A valine on one strand of the target, an N-acetyltransferase from Plesiomonas, offers its backbone for hydrogen bonding to a strand of an 81-residue minibinder. Around this pairing, the binder's sheet meets the target's strands, while its tail reaches toward the target's helices.

Target sequence: MIRAFTADDMNTVINLWLAASIDAHDFVEPDYWHSKIDTVRNDYLPVSSTWVYCEDDEVKGFYSLLENKLAALFVDPKHQQNGIGSELLQHAIAQQDDLHLTVYAQNFDAVRLYKKHGFTIQGEQVNMYTGHPEFIMTRA

Starting binder: VVNLNSLSEDEARKELRRLAEELKKMPNATIDILLNGQEYVLERREIGDWVYIYLRNVSTGRSYGVADFKKGKDLLYAEPI

Here is the predicted structure of the unmutated complex.
């Protein structure tokens, strides 16, 4: 079941974000993600529209929107390949069909997921903090 | 030309964010930058309703994402969530 994020979810979502980020981005030092915890908690999540995939009282994934930017889409590594990422993405698309995002080019699974749901690559950049290439992808 | 060579990494990032805010106000402008002994251009590109602000290395042609924003909204700096 996908439901709106609440303040009670904060710690769970931060821990999920951290674990999923490290898992999906083995080309980035884990210490980088640890250094961003306060930024995500204090600056990012409070201003975004966040939705969680919750099953059996366990949050298994989430996504965040800033207007029509899909700013985050993460699935708990323990629950990947169960269609949760597709369900979250479809839920986000149902809210806004003109989404755009950035994604590390080396995150092959995420790029495949986005292409499957109608996203196309519109540009490339290098992440200023990690030094790794990113795609800018849009839908519609 | 803005010279950031003497700044620490954190100071340079802060100054780049300030310059991105300036560039948001000036859609046709670019800013020439010296950083770590390299020449860059801070510039913007529109993709749909979104504007991406890049720091482009002049010698290599590589563009580094600094910030992006939806027209009429505040900047989002290129830090992850």

All structures and outcomes here come from computation, and none has been measured in an experiment. Each mutant of the binder is compared with the parent, meaning the best design up to that point.

What happens when Arg17, in the binder's first helix, is mutated to Val?

Prediction: The mutant outperforms the parent in silico and replaces it. Arg17 hydrogen-bonds to target Tyr129, whereas Val17 makes no lasting contact. However, binder Arg13 gains a hydrogen bond to the backbone of target Met128, and binder Tyr77 takes over from Leu76 against target Leu66, so the benefit may be indirect.

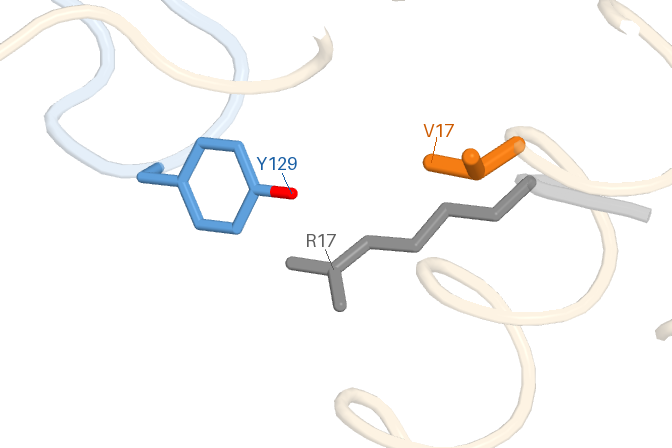
Arg17 to Val beside target Tyr129, with the old side chain in gray, the new one in orange and the target in blue. Here and below, any dashes link polar atoms that lie close in one sampled model; a bond that most other predictions lack is treated as absent in the text.

How does the binder respond to Arg13 to Ile, in the same helix, together with Ile47 to Asn in its second strand?

Prediction: It comes out far behind. In the parent, Arg13 lies against target Met128 and Tyr129, and Ile47 against target His100, Gln122 and Ile136. The mutant cannot be placed reliably. Losing either the arginine's hydrogen bond or the isoleucine's nonpolar surface could be responsible.

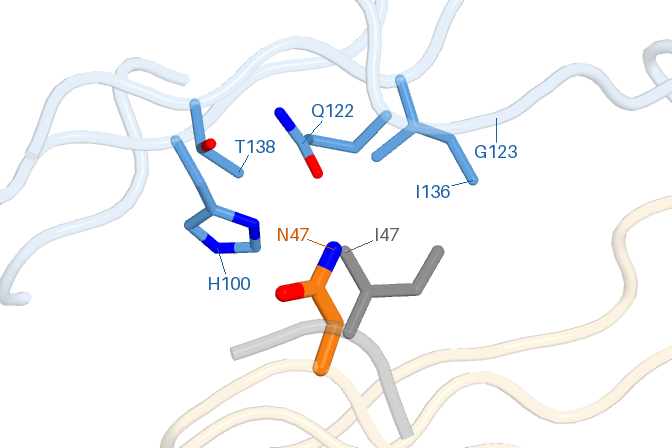
Ile47 to Asn, with target His100, Gln122 and Ile136.

What about Tyr52 to Ala in the third strand, combined with Glu79 to Asp in the tail?

Prediction: This is a much poorer predicted binder, with no dependable binding arrangement. The parent's Tyr52 hydrogen-bonds to target His100 and covers Ile136, while its Glu79 bonds to target Tyr32 and forms a salt bridge with Lys36. Both replacements are shorter and may fall short of these partners, but their effects cannot be separated.

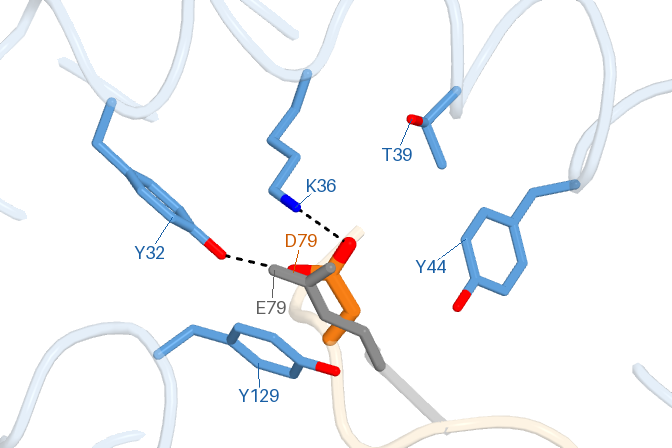
Glu79 to Asp, with target Tyr32, Lys36, Tyr44 and Tyr129.

Does Ser63 to Tyr, in the fourth strand, make a difference?

Prediction: The mutant underperforms in silico. Either residue bonds to target Val126 backbone to backbone, so the ring adds no contact. Meanwhile, binder Arg13 loses its hydrogen bond to target Met128, which may account for the decline.

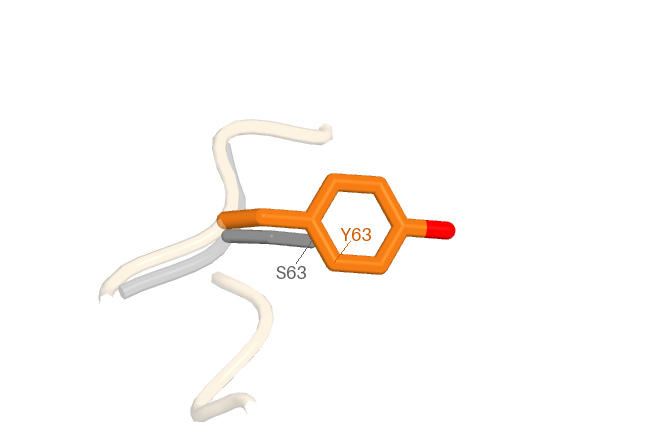
Ser63 to Tyr, with no target residue near enough to be drawn.

What follows from pairing Ile47 to Phe with Ala78 to Leu in the tail?

Prediction: The pair comes out behind, and its placement on the target is uncertain. The parent's Ile47 fits against target His100, Gln122 and Ile136, while its Ala78 only grazes target Tyr44 and Tyr129. Both mutations add bulk, so crowding at either site is plausible.

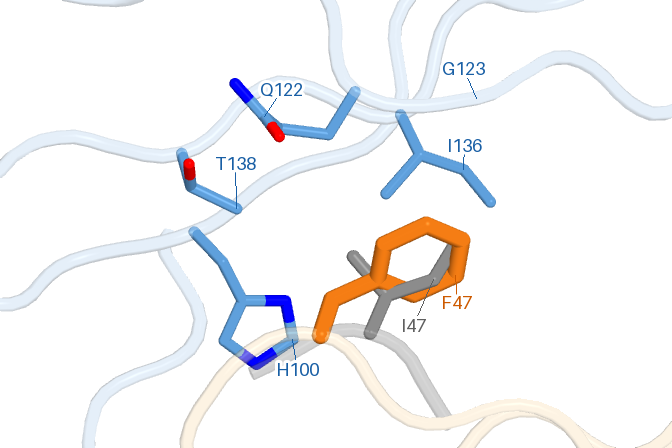
Ile47 to Phe, with target His100, Gln122 and Ile136.

How does Trp50 to Glu, in the third strand, fare?

Prediction: It underperforms by a wide margin in silico. Trp50 hydrogen-bonds to target Asn68 and spreads across Asn68, Lys69 and His100. With glutamate, no convincing complex emerges, probably because a small charged group cannot replace the broad indole ring.

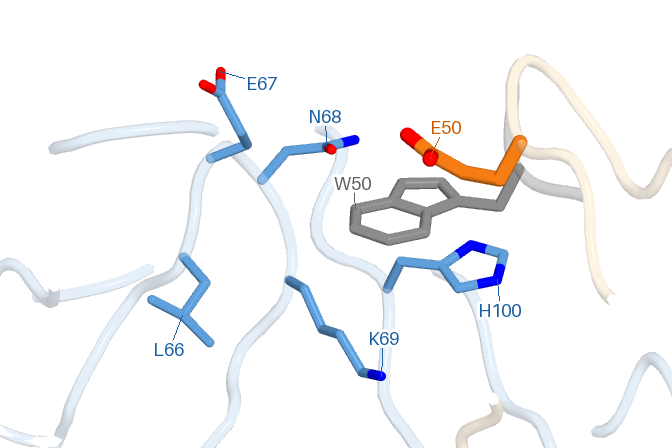
Trp50 to Glu laid onto the parent's pose, with target Asn68, Lys69 and His100.

What if Val66 to Thr, in the fourth strand, accompanies Tyr77 to Lys in the tail?

Prediction: The result is a far poorer predicted binder that finds no reliable position. In the parent, Val66 brushes target Met128 and Tyr77 rests on target Leu66. Both mutations put more polar groups opposite nonpolar partners, and either could carry the cost.

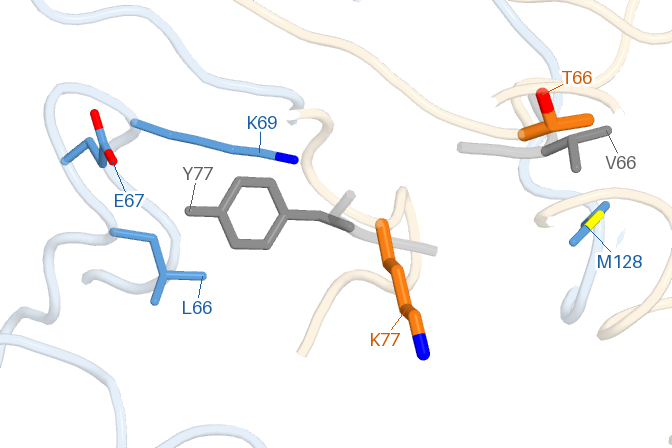
Tyr77 to Lys and Val66 to Thr, with target Leu66, Glu67 and Met128.

What is the effect of Lys70 to Met in the fourth strand?

Prediction: The mutant is about level with the parent, which is retained. Lys70 touches and hydrogen-bonds to target Asn68, whereas Met70 leans on target Glu67. The new packing may offset the lost bond.

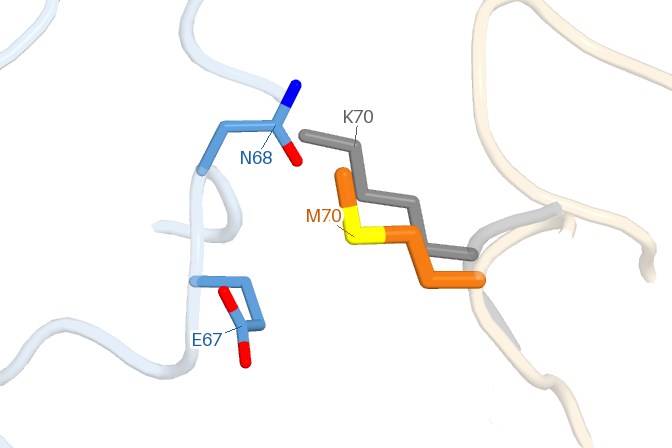
Lys70 to Met, with target Glu67 and Asn68.

Where does Tyr77 to Trp leave the design?

Prediction: It performs much the same in silico, so tyrosine stays. Tryptophan keeps the contact with target Leu66 and also reaches target Tyr44. The site appears to accept either aromatic ring without rewarding the larger one.

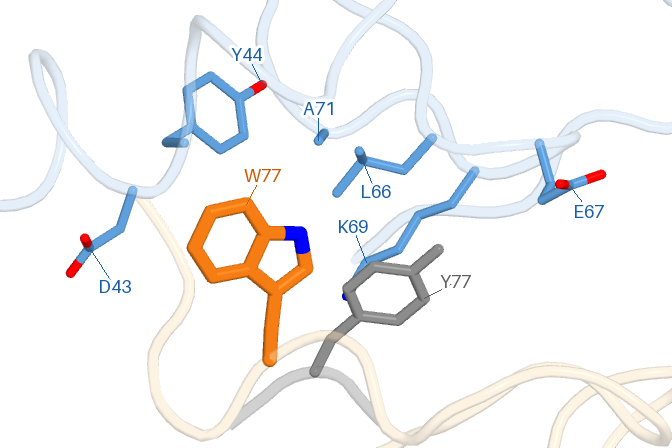
Tyr77 to Trp, with target Tyr44, Leu66 and Glu67.

What does Lys73 to Ser do in the loop after the fourth strand?

Prediction: This mutant comes out ahead and becomes the parent. Where Lys73 lies against target Glu67, Ser73 hydrogen-bonds to it, and binder Tyr77 gains a bond to the same glutamate. A short side chain may let both hydroxyls approach the carboxylate.

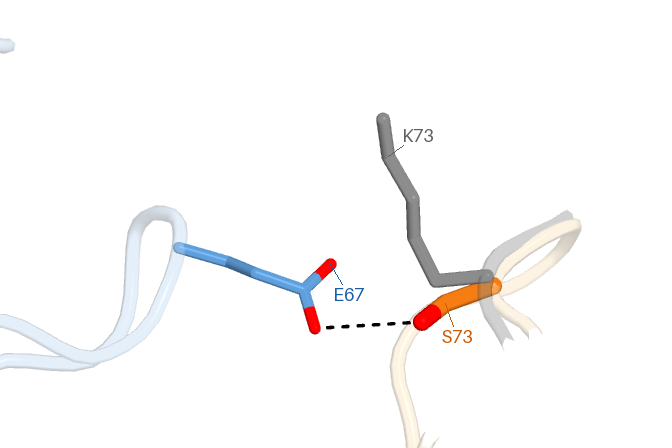
Lys73 to Ser, with target Glu67.

How does Val66 to Phe compare?

Prediction: It falls far behind the parent. Phe66 presses on target Met128 and Tyr129, where valine only skims Met128. Binder Leu16 and Gly65 also gain contacts with that methionine, but binder Arg13 loses its packing there, and binder Pro80 loses a backbone hydrogen bond to target Lys36. The ring may win its contacts by disturbing the surrounding fit.

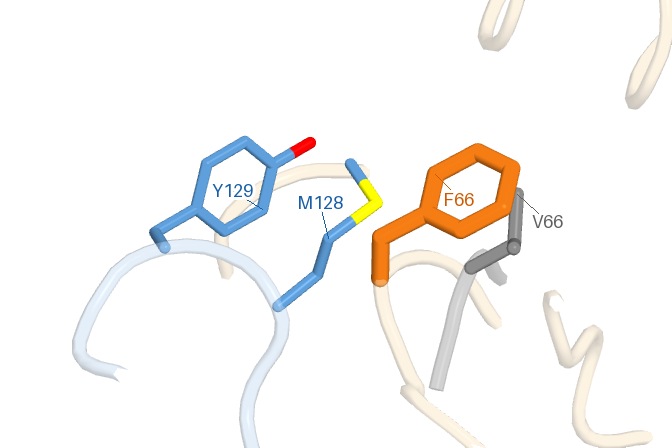
Val66 to Phe, with target Met128 and Tyr129.

And what of Ala78 to Pro?

Prediction: Proline gives a poorer predicted binder. Alanine's faint contact with target Tyr129 disappears, and binder Glu79 leaves that tyrosine and sits near the like charge of target Glu134. Binder Asp49 and Arg62 also lose their respective contacts with target Asn68 and Val126. Proline's restricted backbone may redirect the tail.

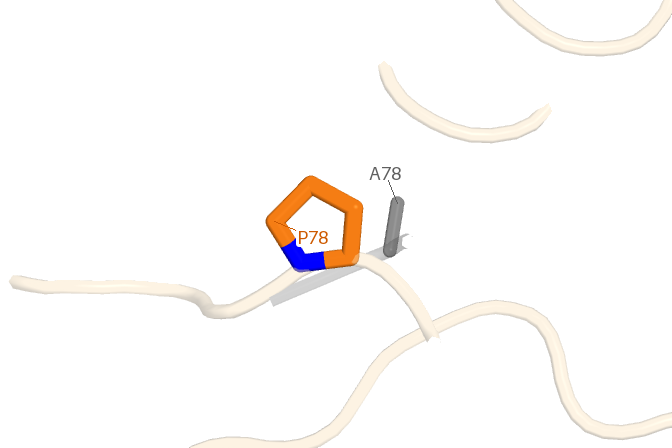
Ala78 to Pro, with no target residue close enough to show.

What changes with Ser73 to His?

Prediction: The mutant underperforms heavily in silico. Histidine still hydrogen-bonds to target Glu67 and also packs against it, but binder Tyr77 loses its bond to Glu67, and binder Asp49 its bond to target Asn68. As with lysine, a larger side chain here may obstruct its neighbours.

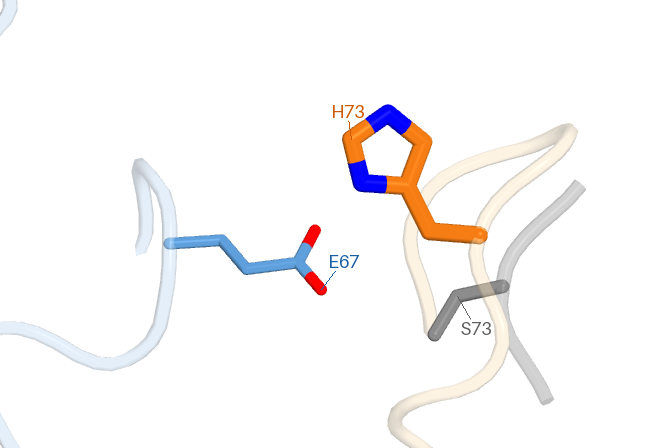
Ser73 to His, with target Glu67.

What comes of Tyr54 to Gln in the third strand?

Prediction: The mutant is a far better predicted binder and is carried forward. Tyr54 rests against target Gln125, whereas Gln54 hydrogen-bonds to it. Binder Tyr52 also gains contact with target Thr102, and the backbone of binder Ile81 bonds to target Trp17. A flexible amide, able to donate and accept hydrogen bonds, probably suits the target's glutamine better than a bulky ring does.

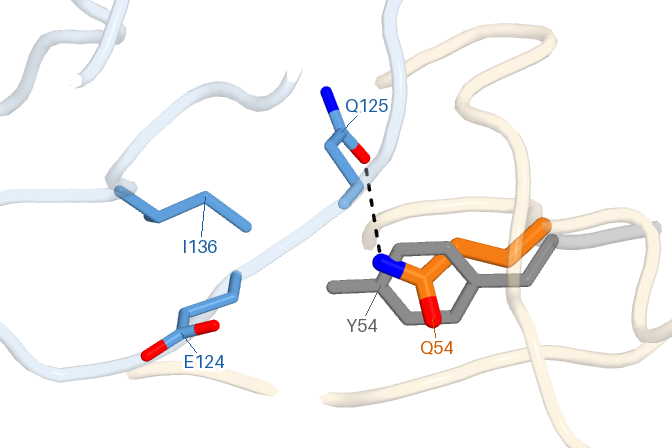
Tyr54 to Gln, with target Glu124, Gln125 and Ile136.

How does the tail take Glu79 to Asn?

Prediction: This mutant comes out behind. Glu79 forms a salt bridge with target Lys36, hydrogen-bonds to Tyr32 and lies against Tyr129, while Asn79 retains only a glancing contact with Tyr129. The bond from binder Ile81 to target Trp17 also goes. Asparagine seems to lack the necessary reach, charge or both.

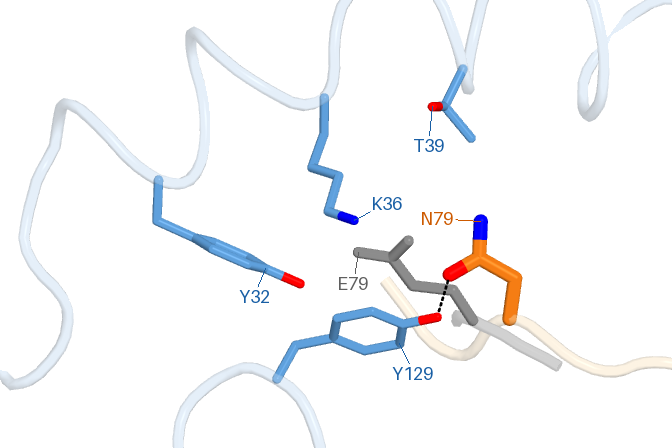
Glu79 to Asn, with target Tyr32, Lys36 and Tyr129.

Does Leu75 to Arg, also in the tail, shift the outcome?

Prediction: The two designs roughly tie, and the parent stands. Leu75 scarcely meets target Glu67, while Arg75 reaches target Val47. That such different side chains perform alike suggests a peripheral position.

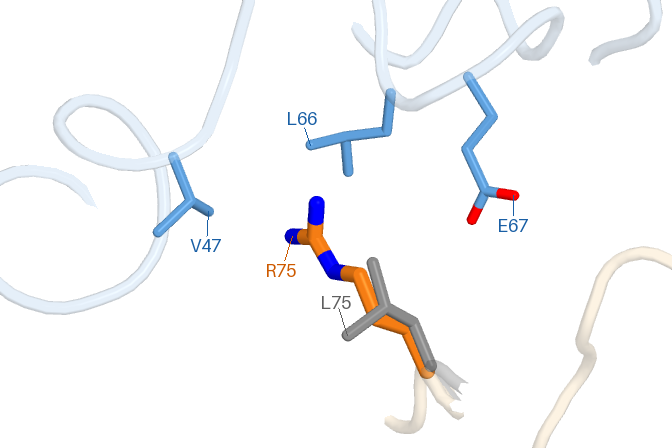
Leu75 to Arg, with target Val47, Leu66 and Glu67.

What results from Val1 to Met at the binder's N terminus, along with Arg13 to Lys?

Prediction: Together they outperform the parent in silico, and both are kept. Neither residue at position 1 holds a contact with the target, and Lys13 lies against target Met128 and Tyr129 just as Arg13 does. The contacts do not explain the gain, and neither mutation can be credited alone.

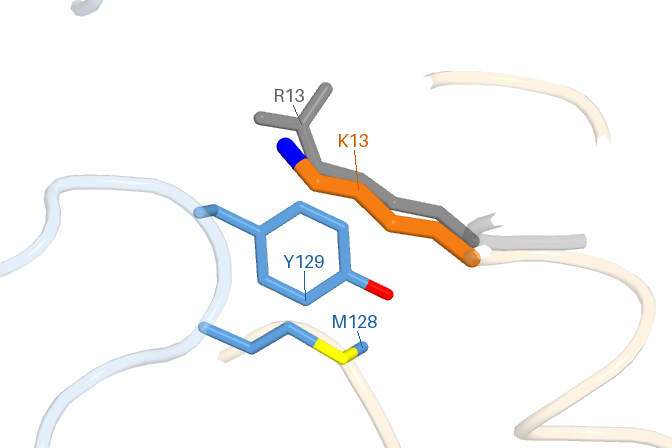
Arg13 to Lys, with target Met128 and Tyr129.

What happens when Gly65 to Ala, in the fourth strand, is combined with Leu75 to Arg?

Prediction: Performance in silico is essentially unchanged, and neither mutation is kept. Ala65 preserves the backbone bond to target Val126 and adds contact with Gln125, while Arg75 only brushes target Val47 and Glu67. New hydrogen bonds from binder Lys13 to target Met128 and from binder Asp49 to target His100 bring no net advantage.

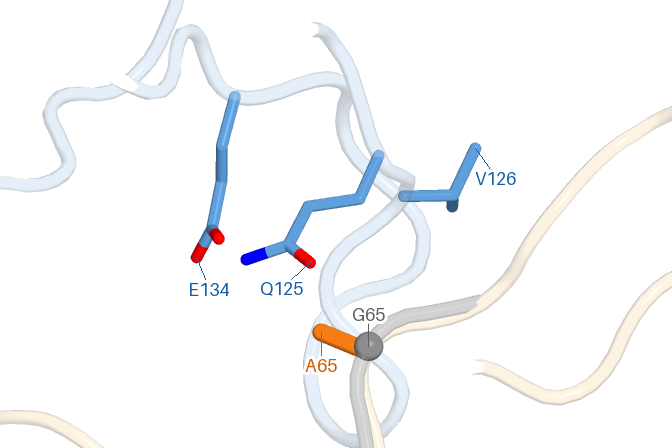
Gly65 to Ala, with target Gln125, Val126 and Glu134.

The best design of the series carries Val1 to Met, Arg13 to Lys, Arg17 to Val, Tyr54 to Gln and Lys73 to Ser. It comes out far ahead of the starting binder in the prediction, and its interface is modelled with confidence.

Final binder: MVNLNSLSEDEAKKELVRLAEELKKMPNATIDILLNGQEYVLERREIGDWVYIQLRNVSTGRSYGVADFKKGSDLLYAEPI

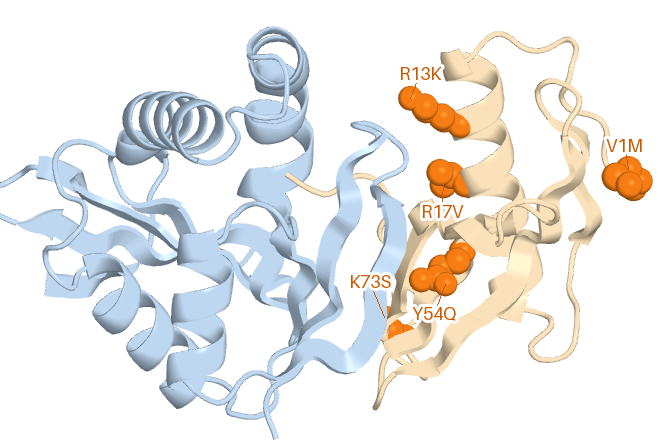
The final complex, with the target in pale blue, the binder in pale orange and the side chains that differ from the start as orange spheres.

Against this target, the predictions favor a binder strand that pairs with target Val126 through the backbone at positions 63 and 65. Beside it, binder Ile47, Trp50 and Tyr52 supply nonpolar and aromatic surface around target His100, although only Trp50 is tested alone. Polar target residues appear best met by well-sized partners: binder Gln54 for target Gln125, a small Ser73 for target Glu67, and Glu79 for target Lys36 and Tyr32. The favored binder also has an aromatic residue at 77 over target Leu66, valine rather than arginine at 17, and a long side chain such as lysine at 13 against target Met128 and Tyr129.

Binder positions 70 and 75 tolerate the changes tried. The predictions disfavor bulky rings at 63, 66 and 73, proline at 78, glutamate at 50 and asparagine at 79, and they suggest that an added contact is worth little when it unsettles those around it.